# A lysine among leucines: reworking a nanobody against a DUF5615 protein

The most distinctive feature of this site is a lysine. It sits on a target helix beside leucine and alanine, so a binder has to offer it a negative charge while also covering the greasy surface around it. The target is a DUF5615 domain-containing protein from Chloroflexota, and the binder is a nanobody. Every structure and every binding effect described here was computed, not measured, and whether any of these designs really binds is unknown.

Target sequence: MSLRLYLDDCAFSHVLRRLLREAGHDVETPADVVPPLTGKTDLAHWLHAKAVGRVILTRNPKDFEALHTQDPVHSGVLAIDLDNDPTRDMHHRDVVRAIANLEATGVTIAGGFWSLNSYRW

Starting nanobody: EVQLVESGGGVVQPGGSLRLSCAASGSISRIIGTAWYRQAPGKQRELVALIESKGNASSADSVKGRFTISRVNAKDTVYLQMNSLRPEDTALYYCYMVVRRSGLWADYWGQGTLVTVSS

Computed backbone of the complex, before any changes:
């Protein structure tokens, strides 16, 4: 399946973007937006992703979970958290697989805050 | 219920200026953020400028130095000052606003205001 994704600054990687696009996702990054949103606040990313109907992919789960609590109407948030054990941190291919696993569950992604770490199988 | 009232569009010559306004009508506690988007015929809607509740503003590189977004908190109004207008700025301009109501946020789109830049 495919998602319309917006990567925040913390999630952005040329490799991750390439792998997500190879998996069939429509990926927008802060640098792709006109004006560029690179280095802007989480709120700026939130406003833009909502306006254009994109699912946010972030490595900053605490800040985006707080936004989700204030504003539960959005296209979805996919969060990557660091593990207490660094050898278990999600690599780019793990992120792509976790998204595919989440999609395979059949859940409605919109309106949800989803920890991709829970979909590592 | 909240409506966004956009105004200030029109027809101007190249090099001219317009000031667009976007006002939230209805009961809101505050504006969280506002963005202006534009859509020219046959093109996708694109971000023009964005302003956050603390006044942080961003504008597109294509309009950098020509467009300024600002907010007047007491009137729940956001403005887009458009200077040195070019024919490629011709588009429908839409206000997008996220507001706080009753402890939660809600988002709204304006109906669009047409800006035509023609010689």
């Amino acid at each position: 399946m495919s998602l319309r994704l917006y990567l925040d600054d913390c999630a952005f990687s040329h490799v991750l973007r390439r792998l997500l696009r190879e998996a069939g996702h429509d990926v927008e990054t802060p640098a792709d937006v006109v004006p560029p949103l690179t280095g802007k606040t989480d709120l700026a990313h939130w406003l833009h992703a909502k306006a254009v109907g994109r699912v946010i992919l972030t490595r900053n789960p605490k800040d985006f979970e707080a936004l989700h609590t204030q504003d539960p109407v959005h296209s979805g948030v996919l969060a990557i958290d660091l593990d207490n054990d660094p050898t278990r941190d999600m690599h780019h291919r793990d992120v792509v697989r976790a998204i595919a696993n989440l999609e395979a569950t059949g859940v409605t992604i919109a309106g949800g805050f989803w920890s991709l770490n829970s979909y590592r199988w | 219920e909240v409506q966004l009232v956009e105004s200030g569009g029109g027809v101007v010559q190249p090099g001219g200026s317009l000031r667009l306004s976007c006002a939230a009508s209805g009961s809101i506690s505050r504006i969280i953020g506002t963005a202006w988007y534009r859509q020219a015929p046959g093109k996708q809607r694109e971000l023009v400028a964005l302003i956050e509740s603390k006044g942080n503003a961003s504008s597109a590189d294509s309009v950098k130095g020509r467009f300024t977004i600002s907010r007047v908190n007491a009137k729940d109004t956001v403005y887009l000052q458009m200077n040195s207008l070019r024919p490629e700025d011709t588009a429908l301009y839409y206000c997008y606003m996220v507001v706080r109501r009753s402890g939660l946020w809600a988002d709204y789109w304006g109906q669009g205001t047409l800006v035509t830049v023609s010689s």

Residues are numbered sequentially along each chain. The lysine is the target's K50, and in the starting model the binder's D107, in CDR3, formed a salt bridge with it. Around that pair, the binder's Y96 packed against K50 and A51, V98 against L47, and W105 against L43, L67, Q70 and D71. From CDR2, the binder's E52 made a hydrogen bond to the target's T41 and L50 covered A44 and L47. CDR1 gave I32, resting on L43. The framework residue L47 of the binder covered a target loop at V33, P35 and L37.

Each mutant below was built on the running best, which at first was the starting design.

## E52->D

The first mutant shortened an acidic side chain in CDR2. It was predicted to bind far worse than the starting design, which stayed the running best. E52 had made a hydrogen bond to the target's T41 and packed against T41 and L43. With D52 the model gave no placement worth trusting, so no replacement contacts can be described. Aspartate keeps the negative charge but is one carbon shorter, so it probably could not reach T41 and cover L43 as glutamate had.

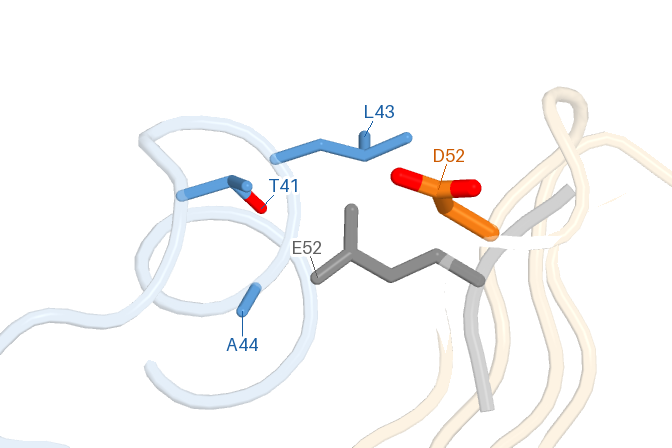
E52->D beside the target's T41, L43 and A44, with the old side chain in gray, the new one in orange and the target in blue. In every panel, a dashed line is a polar contact in that particular model; the text goes by what most predictions agree on, which may be fewer bonds.

## E52->R and D107->N

This mutant changed two acidic residues at once, one in CDR2 and one in CDR3. The pair was predicted to destabilize the complex severely, and the running best was unchanged. E52 had bonded to T41, while D107 had held K50 through a salt bridge. No reliable pose emerged for the new side chains. Arginine reverses the charge close to the target's K40, and asparagine has no charge to offer K50, so both substitutions plausibly hurt. The mutant cannot say which one mattered more.

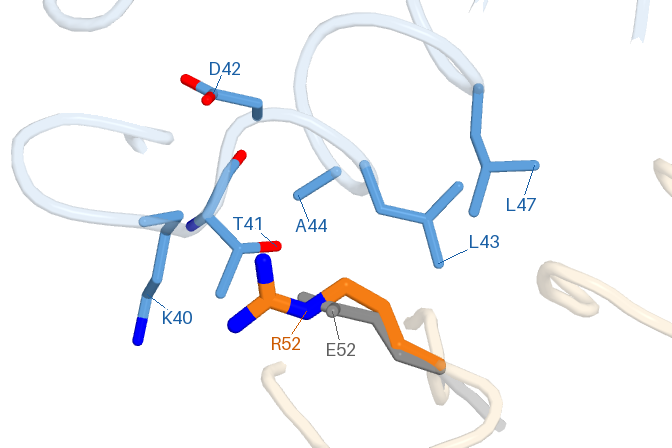
E52->R, laid onto the earlier design's pose, near the target's K40, T41, D42, L43, A44 and L47.

## E52->Y

Here the same CDR2 glutamate became a large aromatic residue. The mutant was predicted to bind far worse, and it was not carried forward. The contacts at stake were again the hydrogen bond to T41 and the packing on T41 and L43, and again the model could not place the new side chain with confidence. Tyrosine can form hydrogen bonds, but it is bulkier than glutamate and has no negative charge. A likely reading is that this spot has little room for a ring.

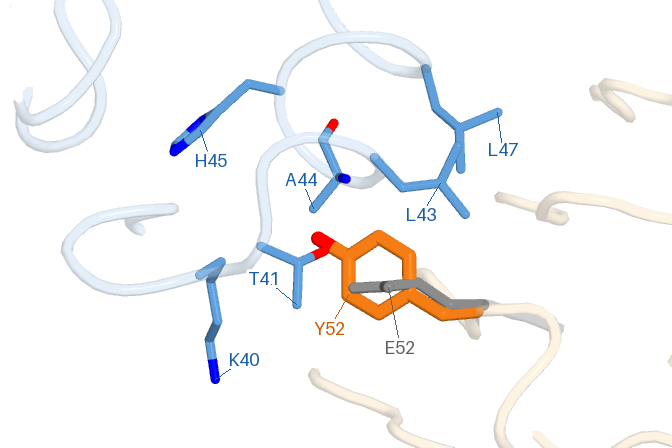
E52->Y, laid onto the earlier design's pose, near the target's K40, T41, L43, A44, H45 and L47.

## V98->I

V98 lies in CDR3 and packed against L47 on the target helix. Replacing it with isoleucine was predicted to stabilize the complex, and this mutant became the running best. I98 kept L47 and also reached K50, where it could lie along the carbon chain of the lysine. Two neighbors gained contacts as well: the binder's Y96 now touched L47, and W105 made an additional hydrogen bond to Q70. The extra carbon of isoleucine probably filled the greasy surface better than valine did.

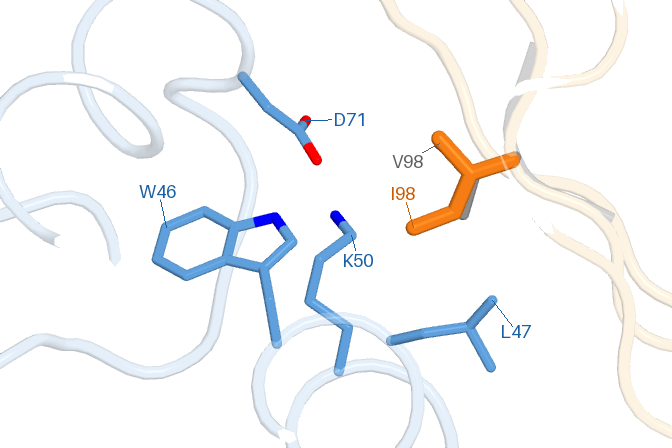
V98->I against the target's W46, L47, K50 and D71.

## I32->V and S58->R

This mutant trimmed a greasy CDR1 residue and placed a long, charged one in CDR2. It was predicted to bind far worse, so the V98->I design remained the running best. Before the change, I32 rested on L43 and S58 made a hydrogen bond to K40. Afterwards, neither new residue had a dependable position. Arginine and K40 are both positively charged and would be expected to repel each other, while valine offers L43 slightly less surface. The two effects were not separated.

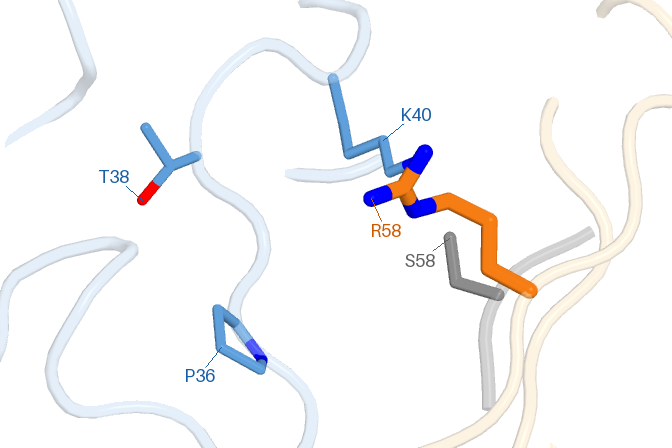
S58->R, laid onto the earlier design's pose, near the target's P36, T38 and K40.

## Y96->H

This was a single substitution in CDR3, exchanging one aromatic ring for a smaller, more polar one. The mutant was predicted to destabilize the complex by a wide margin, and the running best stood. Y96 had been covering L47, K50 and A51, a stretch of helix that is mostly greasy apart from the lysine. H96 could not be modelled with confidence. Histidine probably covers that surface less well, and any positive charge it picked up would be unwelcome beside K50.

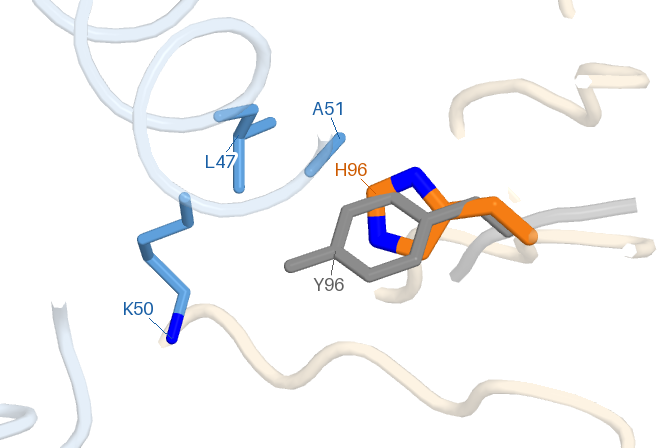
Y96->H next to the target's L47, K50 and A51.

## A35->E and E52->D

The next mutant put a charged residue in CDR1 and repeated the shortened acid in CDR2. It was predicted to bind far worse and was dropped. A35 had only grazed the target's L47, while E52 supplied the hydrogen bond to T41. The modelled pose was too uncertain to show what replaced them. E52->D had already fared badly alone, so this result says little about A35->E, although a charged side chain facing a leucine would be expected to be a poor match.

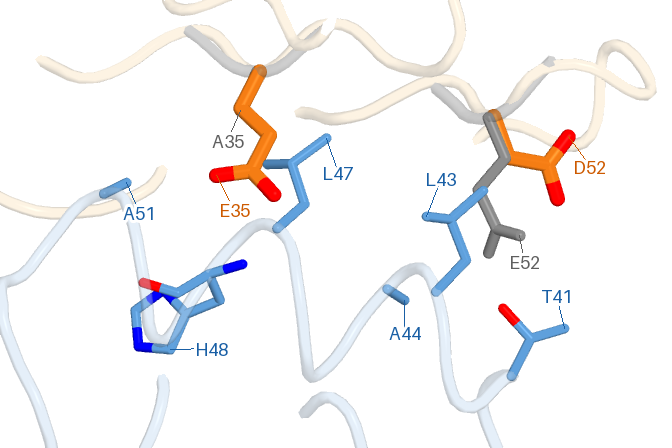
E52->D and A35->E, laid onto the earlier design's pose, near the target's T41, L43, A44, L47, H48 and A51.

## I98->V and W105->F

This mutant returned position 98 to valine and swapped the CDR3 tryptophan for phenylalanine. Its predicted binding was far worse, and the running best held. I98 had covered L47 and K50. W105 had packed on L43, L67, Q70 and D71 and made a hydrogen bond to Q70. No trustworthy pose remained to compare. Phenylalanine is smaller than tryptophan and lacks its ring N–H, so it could neither fill the same space nor form the same side-chain hydrogen bonds. Valine at 98 had been tolerated in the starting design, which hints that W105 mattered, but W105->F was never tried alone.

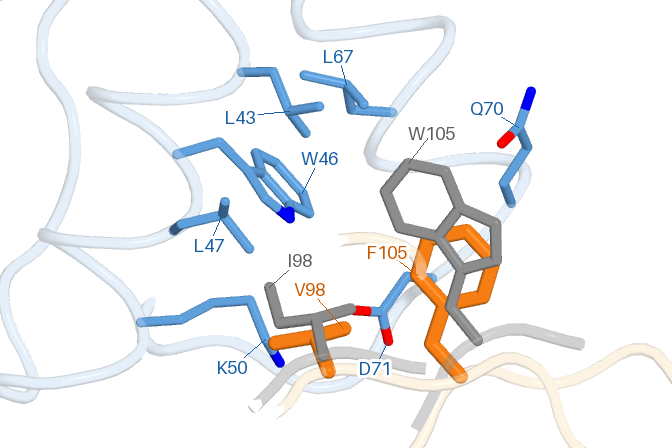
W105->F and I98->V among the target's L43, W46, L47, K50, L67, Q70 and D71.

## Y96->H and I98->L

Two neighboring CDR3 contacts changed together here. The mutant was predicted to destabilize the complex strongly and was set aside. Y96 had covered L47, K50 and A51, and I98 had shared L47 and K50 with it. The new side chains had no confident placement. Y96->H had been just as damaging by itself, which may be enough to account for the loss. What leucine contributed at 98 stays hidden.

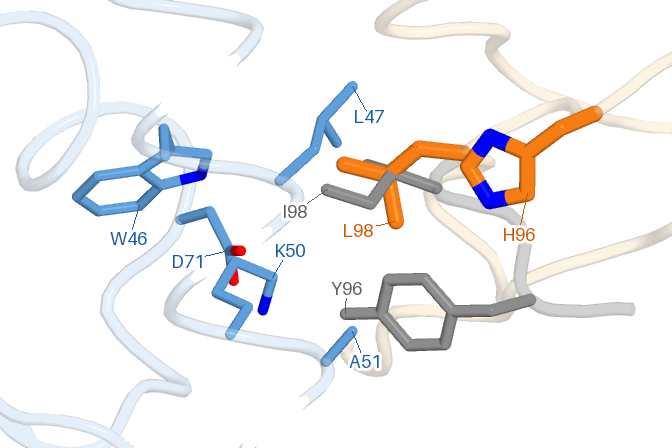
I98->L and Y96->H facing the target's W46, L47, K50, A51 and D71.

## Y96->S and D107->S

This mutant placed small serines at both CDR3 positions that flank K50. It was predicted to bind far worse, leaving the running best in place. Y96 had provided broad packing over L47, K50 and A51, and D107 had provided the salt bridge to K50. The model could not settle on a pose for the mutant. Serine has neither an aromatic ring nor a charge, so the lysine probably lost both its cover and its partner, though the shares cannot be divided.

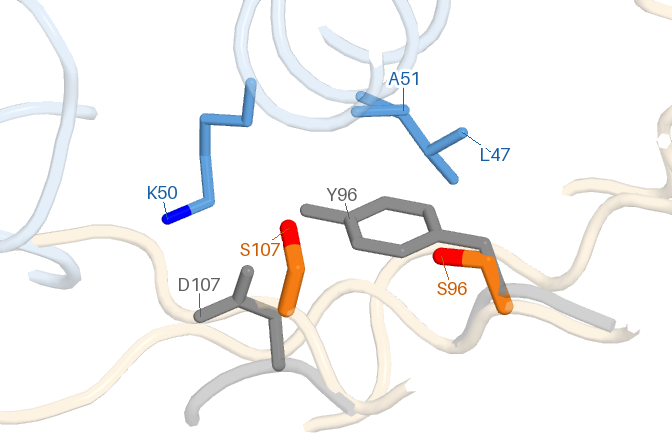
Y96->S and D107->S, laid onto the earlier design's pose, near the target's L47, K50 and A51.

## R100->Q and G103->A

Both of these positions lie in the outer part of CDR3, and neither had a steady contact with the target. The mutant was predicted to bind better and became the running best. Q100 still made no lasting contact, while A103 just brushed Q70. The neighboring L104 now packed against Q70 as well. These small gains may have helped, but they do not fully explain the result, and the two substitutions were never tested apart.

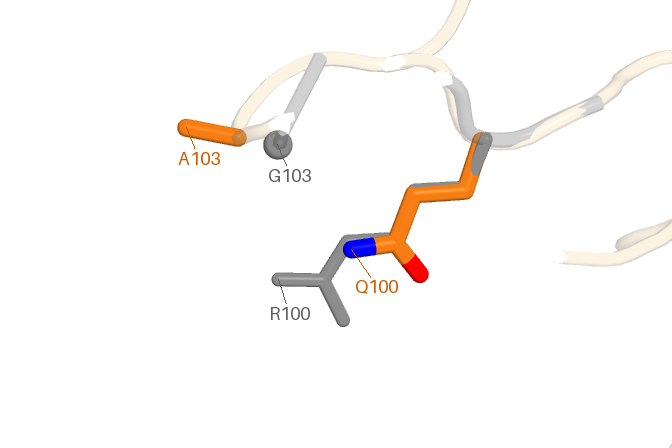
G103->A and R100->Q in CDR3, where no target residue lies close enough to be drawn.

## Y96->R

Arginine replaced the CDR3 tyrosine in this mutant. It was predicted to bind far worse and was not kept. This time the binder settled in a different pose, with R96 making a hydrogen bond to T41 and packing against L43 instead of covering L47, K50 and A51. A positive side chain would be expected to avoid K50, which fits the shift. The new contacts evidently did not make up for the old arrangement in the prediction.

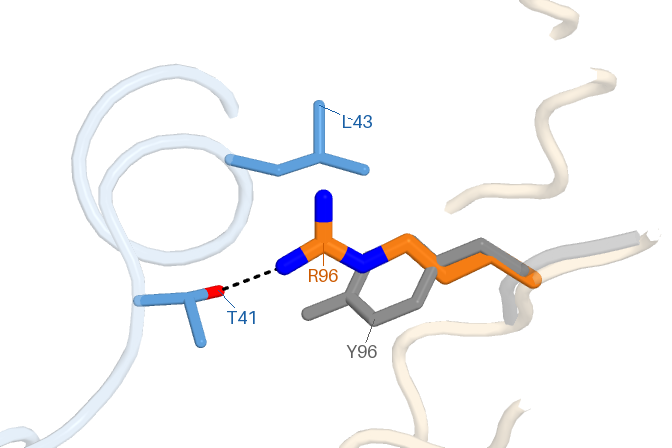
Y96->R near the target's T41 and L43, with the old binder laid onto the new pose.

## I98->L and D107->Q

This mutant changed the greasy residue and the acidic residue that both touched K50. It was predicted to bind worse, a plain loss but not among the most severe, and the running best stayed. L98 kept its packing on L47 but lost K50. Q107 still packed against K50, but the salt bridge was gone. Glutamine is polar but uncharged, so it cannot replace aspartate's attraction to lysine. Leucine's different branching may also have cost some contact, and the two losses remain entangled.

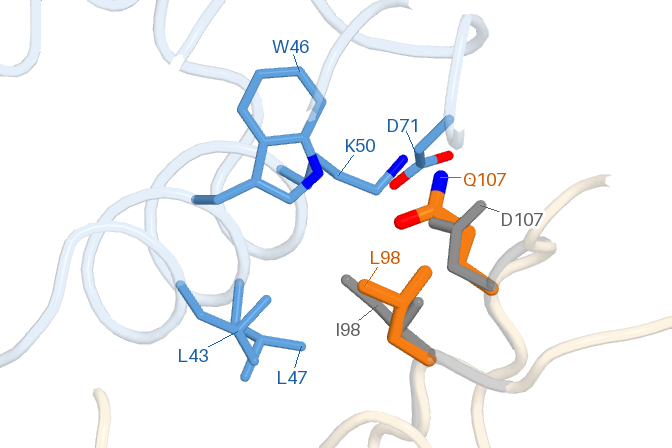
I98->L and D107->Q around the target's L43, W46, L47, K50 and D71.

## I32->V and I98->W

Here CDR1 lost a carbon while CDR3 gained a large double ring. The mutant was predicted to destabilize the complex severely and went no further. I32 had packed on L43, and I98 had fitted against L47 and K50. Neither replacement could be placed reliably. Tryptophan is much larger than isoleucine and may simply not fit between the neighboring side chains, but the valine at 32 was changed along with it and could have contributed.

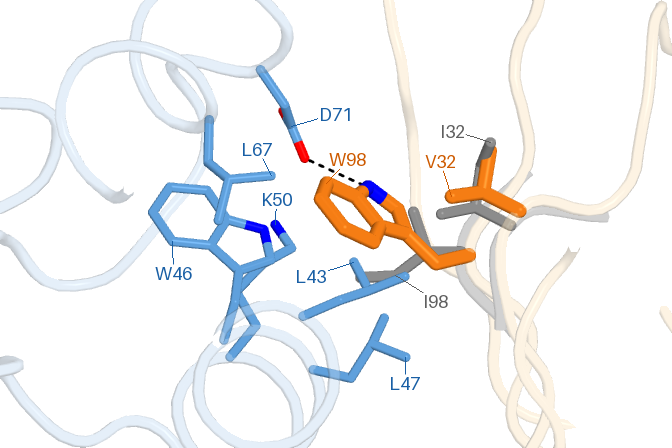
I98->W and I32->V near the target's L43, W46, L47, K50, L67 and D71.

## G33->L and E52->Y

This mutant added a bulky side chain in CDR1 and brought tyrosine back to CDR2. Its predicted binding was far worse, and the running best was untouched. G33 had made only a glancing contact with L47, and E52 still held T41 and L43. The model offered no firm pose. Tyrosine at 52 had already failed alone, so the effect of leucine at 33 cannot be read from this result, although bulk may be awkward where a glycine sits near the helix.

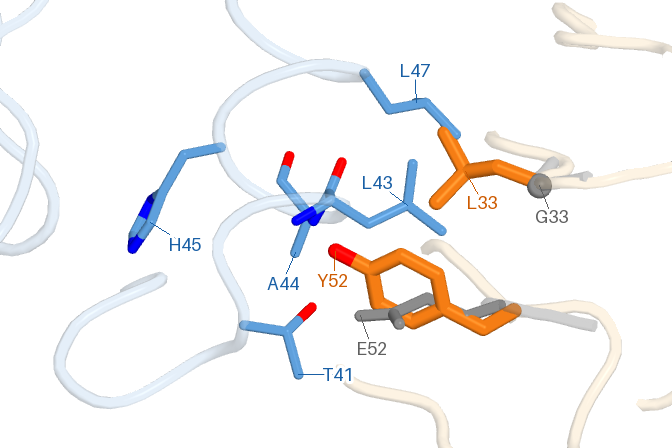
E52->Y and G33->L, laid onto the earlier design's pose, near the target's T41, L43, A44, H45 and L47.

## S59->G and A103->T

One substitution fell in CDR2 and the other in CDR3, both at the margin of the interface. This mutant was predicted to stabilize the complex and became the running best. Position 59 had no steady contact with the target before or after. T103, like A103, did no more than brush Q70. The contacts therefore do not explain the improvement, and no variant shows which substitution was responsible.

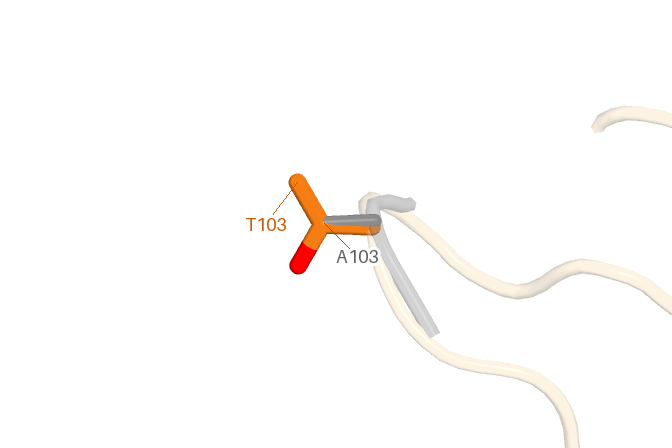
A103->T in CDR3, where no target residue lies close enough to be drawn.

## D107->Y

This single substitution exchanged the acid facing K50 for an aromatic ring. The mutant was predicted to bind far worse, so the running best was retained. Y107 packed against K50 and V73 but could not form the salt bridge. Elsewhere, the binder's D61 gained a salt bridge with K40, while S62 lost P35 and L104 lost P72. The likeliest reason for the loss is that packing on K50 did not replace the negative charge.

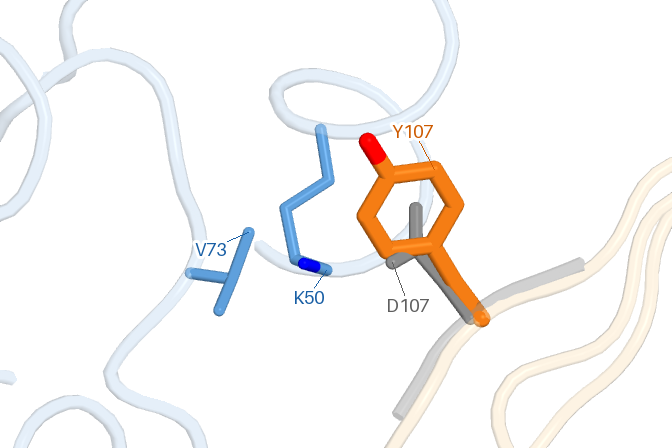
D107->Y beside the target's K50 and V73.

## G33->A and E52->Q

The last mutant added a methyl group in CDR1 and neutralized the CDR2 glutamate. It was predicted to destabilize the complex severely and was not adopted. G33 had barely met L47, while E52 had bonded to T41 and packed on T41 and L43. No confident pose was available for the pair. Glutamine is almost the same size as glutamate, so the missing charge may be what counted, but G33->A could also have played a part.

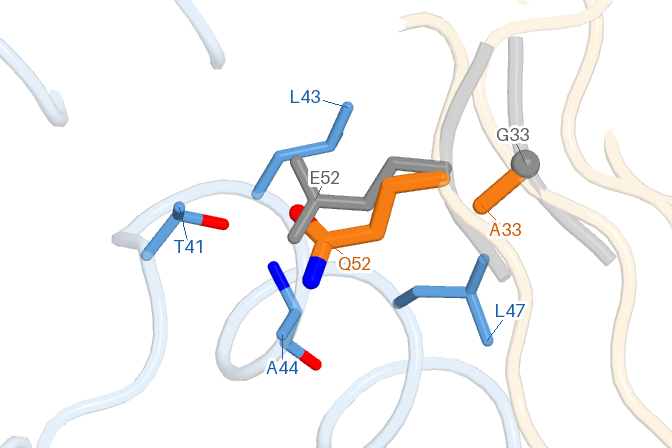
E52->Q and G33->A, laid onto the earlier design's pose, near the target's T41, L43, A44 and L47.

## The final design

The overall best was the S59->G and A103->T mutant. Compared with the start, it carries V98->I, S59->G, R100->Q and G103->T, and it was predicted to bind far better than the starting design.

Final nanobody: EVQLVESGGGVVQPGGSLRLSCAASGSISRIIGTAWYRQAPGKQRELVALIESKGNASGADSVKGRFTISRVNAKDTVYLQMNSLRPEDTALYYCYMIVQRSTLWADYWGQGTLVTVSS

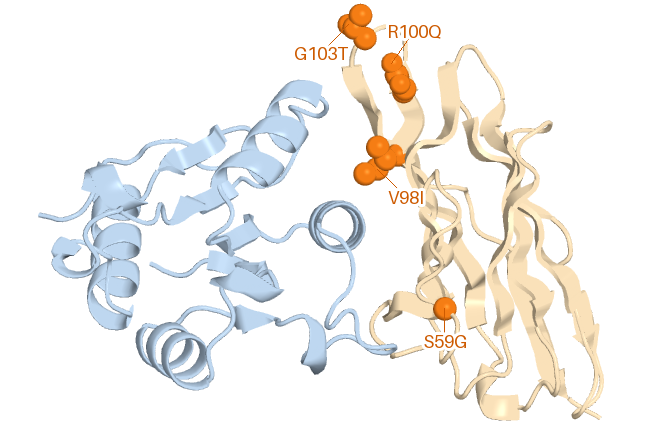
The whole final complex, with the target in pale blue, the nanobody in pale orange and the side chains that differ from the start shown as orange spheres.

## What this target wants from a binder

The predictions favor a negative charge opposite K50. Aspartate at 107 supplied it, and every mutant without it was predicted to bind worse, including D107->Y alone. They also favor a tyrosine at 96 to cover L47, K50 and A51: histidine and arginine each failed there alone, and serine failed alongside D107->S.

Beside them, position 98 suits a mid-sized, branched greasy side chain. Isoleucine was predicted to improve on valine, whereas leucine and tryptophan appeared only in losing pairs, so the case against them is weaker. W105 spans L43, L67, Q70 and D71, and keeping it looks wise, though its one replacement was also tested in a pair.

At position 52, the predictions favor glutamate, with both its length and its charge, to meet T41 and L43. Aspartate and tyrosine failed alone, while arginine and glutamine failed in company. Isoleucine at 32 is the cautious choice against L43, since valine was tried only in combination. The evidence also leans against adding positive charge near K40 and K50, and against adding bulk at position 33, though much of it comes from paired substitutions.

Finally, the outer part of CDR3 and position 59 offered room for improvement without strong new contacts. The reasons are unclear, so those gains are best treated as leads to test, not as rules.